Biochemist: The target is a plasmid stabilization protein from Bacteroidota: MTDNYRIIFHPLAEIEYLDSVSWYEDNRTGLGIQFIREIEKKLNIIETNPYLYPIKKQMFREAVIDVFPYVIVYKIYKRKKSITIYSVFHTSRNPALKYRR

The starting nanobody, numbered sequentially along its chain, is: QVQLVESGGGLVQAGGSLRLSCAASGFTLSNYLVYWYRQAPGKEREWVAAIGFSGSLTEYADSVKGRFTISRDNAKNTVYLQMNSLKPEDTAVYYCYVRRGEKYWGQGTQVTVSA

Structure prediction before any mutation:
């Protein structure tokens, strides 16, 4: 790997992520911390191996979170050397919302 | 050169207040989520608060909710942590953190709360 890809959050993905953190922390002290840890772990993998996870639709890739019912939806922008996180998506939601941005 | 620098730590009595600052240089902070973490002696680094890039979305660990307020001033390229009603268990080194291609941590600022 010659250059690091920059991870950027789409505004709606930021909302989804921070709302989820709040929801878990409200349910149990420390659960929001665990959620952040798991998301950051997956972002580290994506950052170092952007092409590891499969394309599901229209060049969007999906990385499943092992411990929480969430998927990170992202897209690689090779020329910009960036990765945009399009959704931090709870798997019980309507899947049509996953790619609507 | 990309850098995060925390300041504002110190010694304070229980019930007191401190305001921490995290100033960024070498990049524009407004496009990034910013986190505050803390690490007490002998403990794992733990998350304290997060703020979205617009500043309207903030989240807190339960242990600090209602006492700490995270805010940002994008014109000054700085994020703040207002810490009120401080307790001895808030004693730690406080770090700001940004993911920007690489992971950037500040050097940390010591907060000590005496009984």

Structural biologist: All structures and changes in binding discussed here are predictions, not measurements.

Biochemist: What does Y35M/A50W/F53I do?

Structural biologist: Predicted affinity falls sharply, and no reliable pose emerges. In the starting design, Y35 in CDR1 hydrogen-bonds to target Y17, while in CDR2, F53 packs against target P11 and E14 and A50 grazes target L18. Methionine lacks the hydroxyl, and tryptophan may not fit. The start remains the current lead.

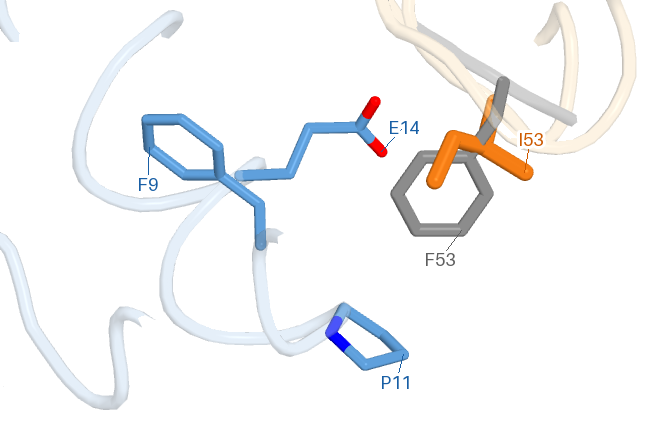
F53I overlaid on the earlier pose near target F9, P11 and E14, with old side chains gray, new ones orange and target residues blue. Each close-up shows one of several predicted models, with close polar atoms joined by dashes; some don't hold up in repeat predictions, and the text doesn't count them.

Biochemist: And Y97N/G101D, in CDR3?

Structural biologist: Predicted affinity rises greatly, making this the current lead. Y97 gives up its hydrogen bond to target E40, and neither new residue makes a steady contact. The pose shifts, and binder Y35 gains that bond plus packing against target Y17 and I36. This rearrangement may explain the gain.

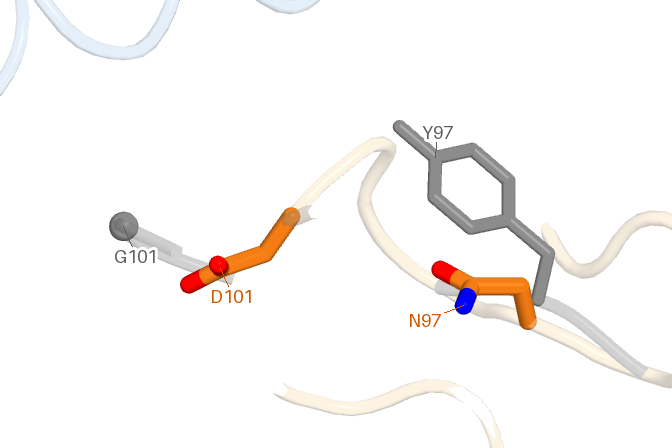
Y97N/G101D, with the old binder overlaid on the new pose.

Biochemist: What about G52L/R100K/E102G?

Structural biologist: There is a large fall in predicted affinity, with no dependable pose. G52 lies beside target E14 and L18, where leucine might be crowded. R100 and E102 contribute little direct contact, so the cause is unclear.

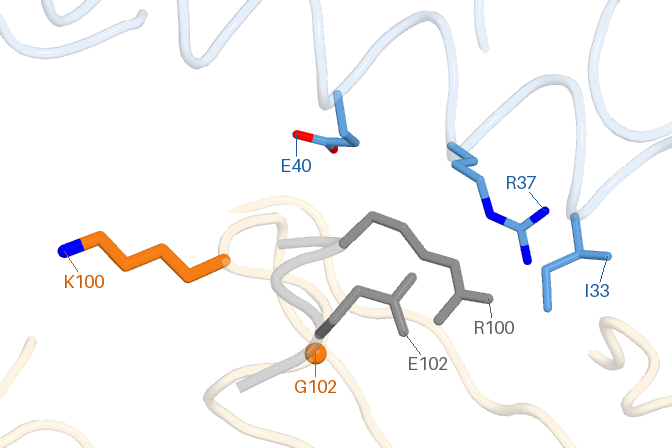
R100K/E102G overlaid on the earlier pose near target I33, R37 and E40.

Biochemist: How does L33R/F53W fare?

Structural biologist: Predicted affinity drops steeply, and the model cannot place the binder confidently. In the current lead, L33 nestles against target F9, E14 and Y17, with F53 alongside. Burying a charge or enlarging the ring could each disturb that patch.

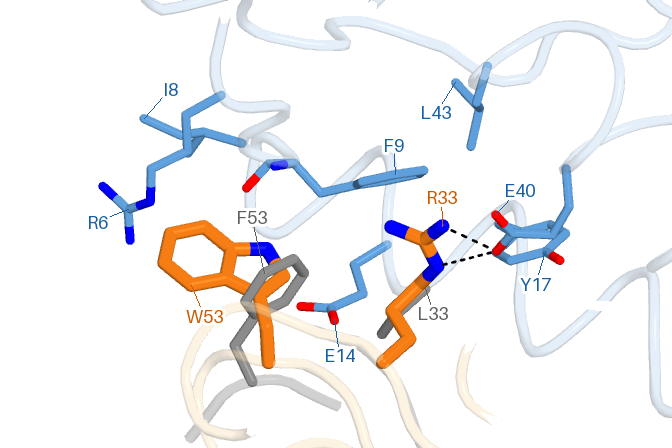
L33R/F53W near target F9, E14 and Y17.

Biochemist: And Y35K/G52S?

Structural biologist: Predicted affinity falls heavily, again without a trustworthy pose. Lysine could in principle pair with target E40, but would hardly reproduce the tyrosine ring's packing against target Y17 and I36. The serine's share is unknown.

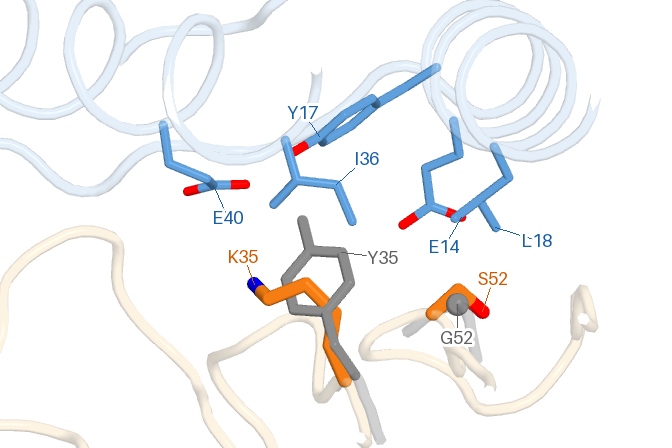
Y35K/G52S near target Y17, L18, I36 and E40.

Biochemist: What happens with E59T, in CDR2?

Structural biologist: Predicted affinity holds steady, so the lead stays. Threonine keeps the packing against target L18 and loses a hydrogen bond to target S22. It also removes a negative charge near target D19, which may offset that loss.

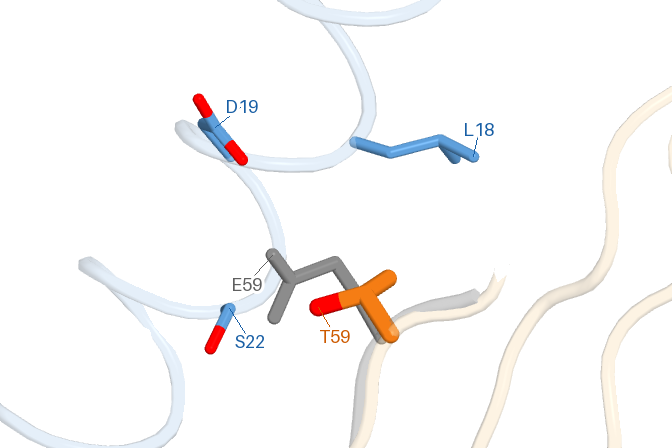
E59T near target L18, D19 and S22.

Biochemist: What about L33A/Y35P/R100V?

Structural biologist: Predicted affinity plunges, and no convincing pose is found. Both CDR1 side chains that pack against target Y17 shrink, and proline may also distort the binder's strand.

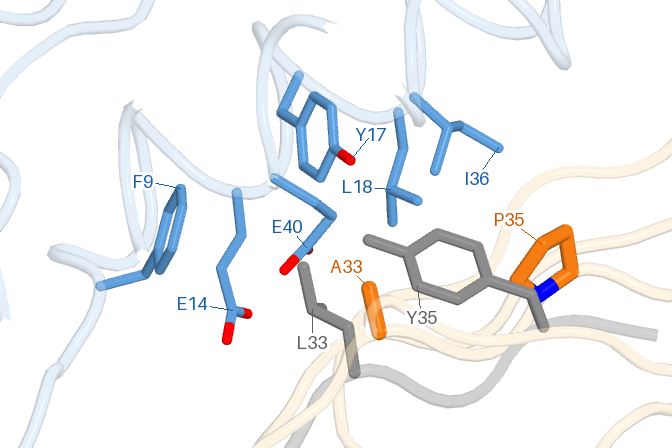
L33A/Y35P near target F9, Y17, I36 and E40.

Biochemist: And L33Y/Y35W?

Structural biologist: Here predicted affinity falls a long way. Y33 adds packing against target L18 and a hydrogen bond to target E14, but W35 loses the hydrogen bonds to target Y17 and E40. Binder A50 and F53 also lose some packing, suggesting that the larger rings fit poorly.

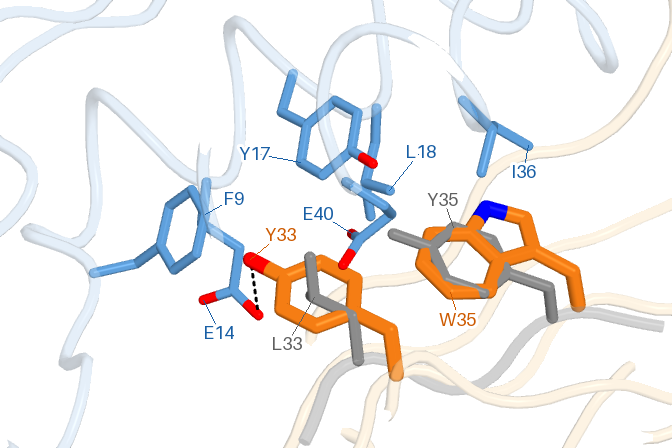
L33Y/Y35W near target E14, Y17, L18 and E40.

Biochemist: What does R100A do?

Structural biologist: Predicted affinity rises, and this becomes the current lead. The CDR3 arginine only brushes target E40, whereas alanine packs against target R37. Removing a long, positive side chain near another arginine plausibly eases crowding or repulsion.

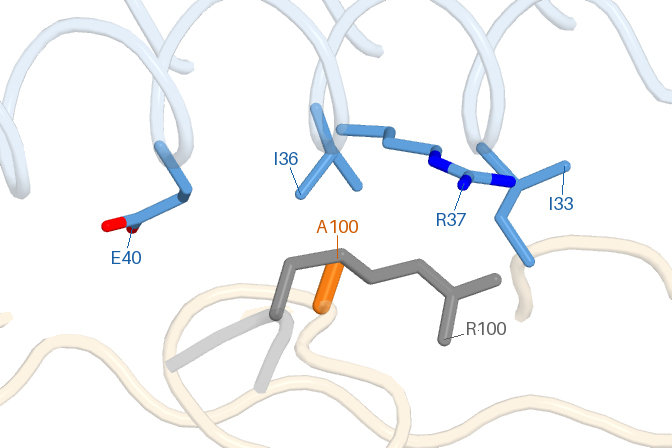
R100A near target R37 and E40.

Biochemist: How about Y35T/L57P/R99P?

Structural biologist: A large drop in predicted affinity follows. T35 loses the hydrogen bonds to target Y17 and E40, and P99 loses the salt bridges to target E40 and E47. P57 keeps the leucine's contacts, but the pose shifts, perhaps for lack of those polar anchors.

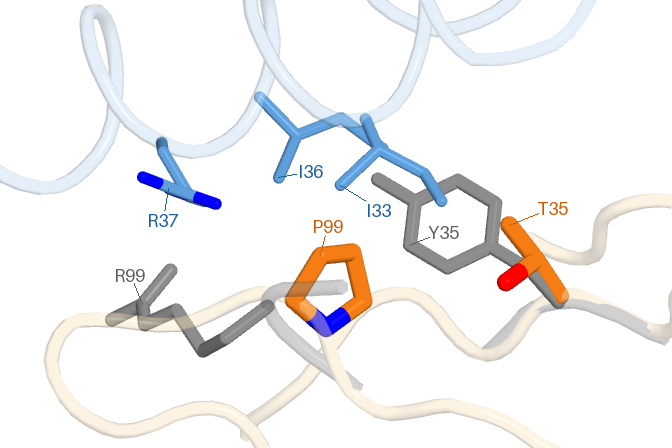
Y35T/R99P near target I33, I36 and R37, with the old binder overlaid on the new pose.

Biochemist: And Y35H/G52R/F53M?

Structural biologist: Predicted affinity falls markedly. R52 gains a salt bridge to target E14, but H35 retains only the packing against target I36, and M53 makes no steady contact. The new charge pair apparently cannot make up for what the two large rings provided.

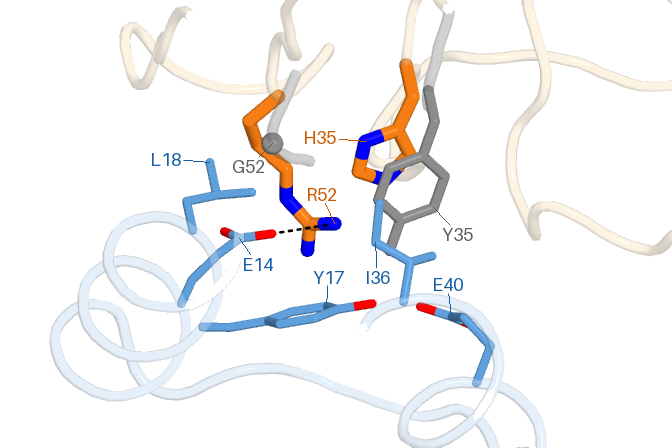
Y35H/G52R near target E14, Y17, I36 and E40.

Biochemist: What comes of L57F/R99W?

Structural biologist: Predicted affinity is about unchanged, and the lead stays. F57 keeps target I15 but loses E14 and L18, while W99 packs against target E40 without the arginine's salt bridges. New backbone hydrogen bonds, from binder W47 to target E25 and binder A100 to target E40, may compensate.

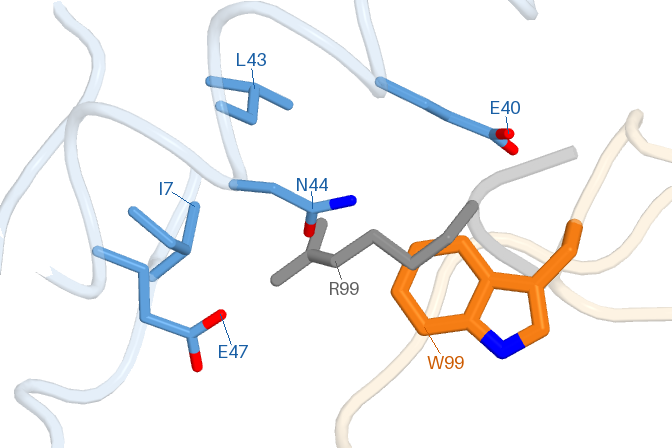
R99W near target E40, N44 and E47.

Biochemist: And G52S/D101S?

Structural biologist: Predicted affinity falls. Neither serine makes a substantial contact, and packing is lost between binder L33 and target E14, and between binder A50 and target L18. The effect may be indirect, and I cannot assign it to either mutation.

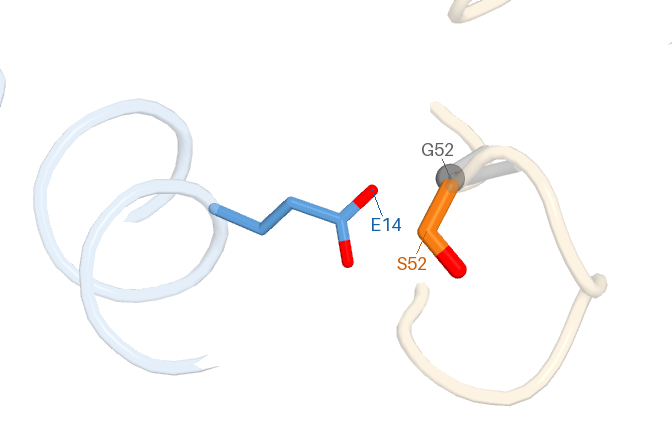
G52S beside target E14.

Biochemist: What about G52V/E59T/N97Y?

Structural biologist: Predicted affinity goes up, and all three carry forward into the current lead. V52 packs against target E14 and L18, which glycine hardly reaches, and the restored Y97 hydrogen-bonds to target E40. T59 keeps its contact with target L18. E59T alone made little difference earlier, which points toward the other two, though the pose also shifts.

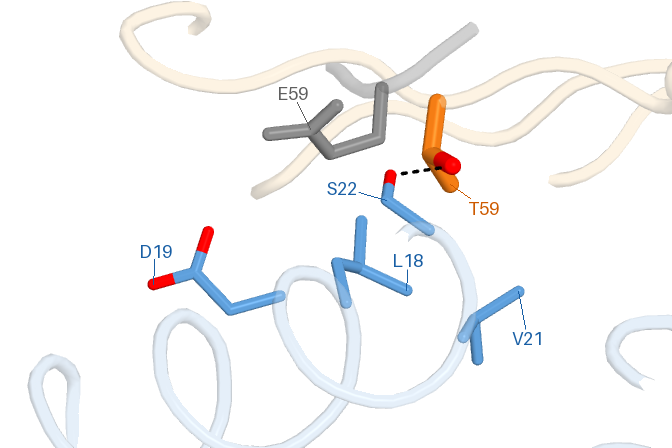
E59T near target L18, D19, V21 and S22.

Biochemist: How does I51T/L57G do?

Structural biologist: Predicted affinity falls steeply. Position 51 only skims target L18 either way, but G57 gives up the leucine's packing against target I15 and L18. That is the visible loss, although replacing the isoleucine might also loosen CDR2.

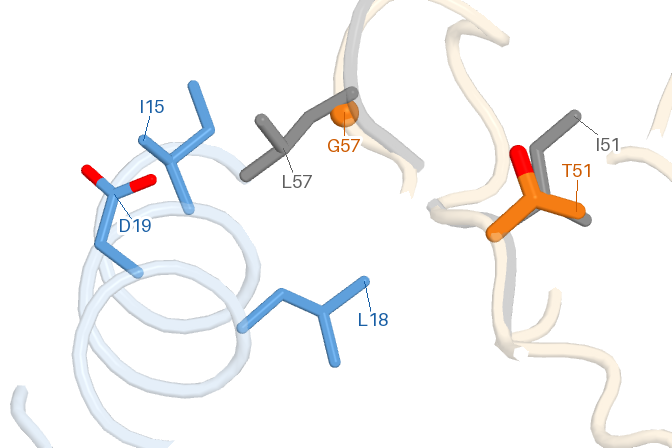
I51T/L57G near target I15, L18 and D19.

Biochemist: And Y32L/L57R/T59I?

Structural biologist: Predicted affinity rises, so this is now the current lead. R57 trades packing against target I15 and L18 for a salt bridge to target D19. I59 extends its packing from target L18 to V21 and S22, while position 32 stays peripheral. Binder framework residues E44 and R45 also engage target R37. The pairing of charge and nonpolar packing seems to suit this helix, but no mutation is isolated.

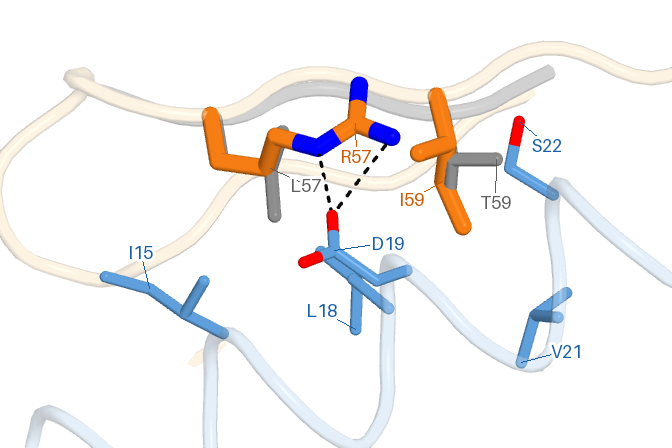
L57R/T59I near target L18, D19, V21 and S22.

Biochemist: What does L33D/Y97S/R99N do?

Structural biologist: Predicted affinity falls drastically, leaving no credible pose. Aspartate would put a negative charge beside target E14, where leucine packs. The shorter CDR3 residues probably cannot maintain the bonds from Y97 and R99 to target E40, or from R99 to target E47.

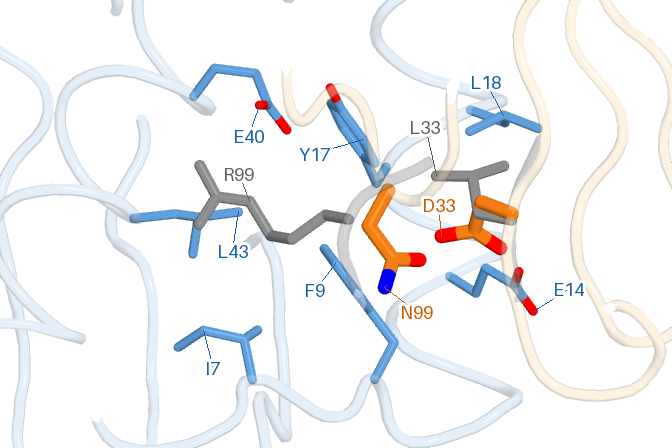
L33D/R99N overlaid on the earlier pose near target E14, Y17 and E40.

Biochemist: And E102Q?

Structural biologist: Predicted affinity barely moves, and the lead stays. Neither side chain makes steady contact with the target, so the charge at this CDR3 position seems to matter little.

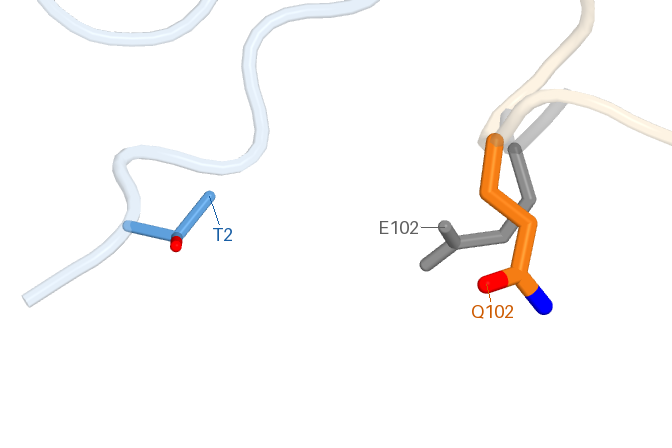
E102Q near target T2.

Biochemist: Which design comes out best overall?

Structural biologist: The current lead, carrying Y32L/G52V/L57R/E59I/R100A/G101D, has a confidently modelled interface and far higher predicted affinity than the start: QVQLVESGGGLVQAGGSLRLSCAASGFTLSNLLVYWYRQAPGKEREWVAAIVFSGSRTIYADSVKGRFTISRDNAKNTVYLQMNSLKPEDTAVYYCYVRADEKYWGQGTQVTVSA

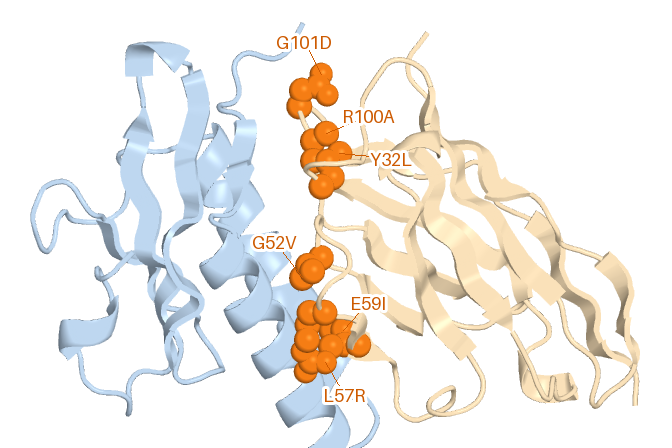
The final complex, with the target pale blue, the binder pale orange and side chains that differ from the start as orange spheres.

Biochemist: So what does this target want from a binder?

Structural biologist: The predictions favor nonpolar packing along the target helix running through E14, Y17, L18 and V21. The binder supplies it with L33, a small A50, branched V52 and I59, and framework W47, which also reaches target I33 and I36. Aromatic residues hold key spots: Y35 hydrogen-bonds to target Y17, F53 packs against target P11, and Y97 bonds to target E40.

Around that core, the predictions favor complementary charges. Binder R57 meets target D19, K65 meets D26, and R99 meets E40 and E47, although one variant tolerates tryptophan at 99. Near target R37, they favor binder E44 and a small, neutral residue at 100, the only gain isolated to one mutation.

They argue against replacing binder L33, Y35 or F53, or stripping position 57 to glycine. Every such variant has far lower predicted affinity, though each carries several mutations, so the individual costs remain uncertain.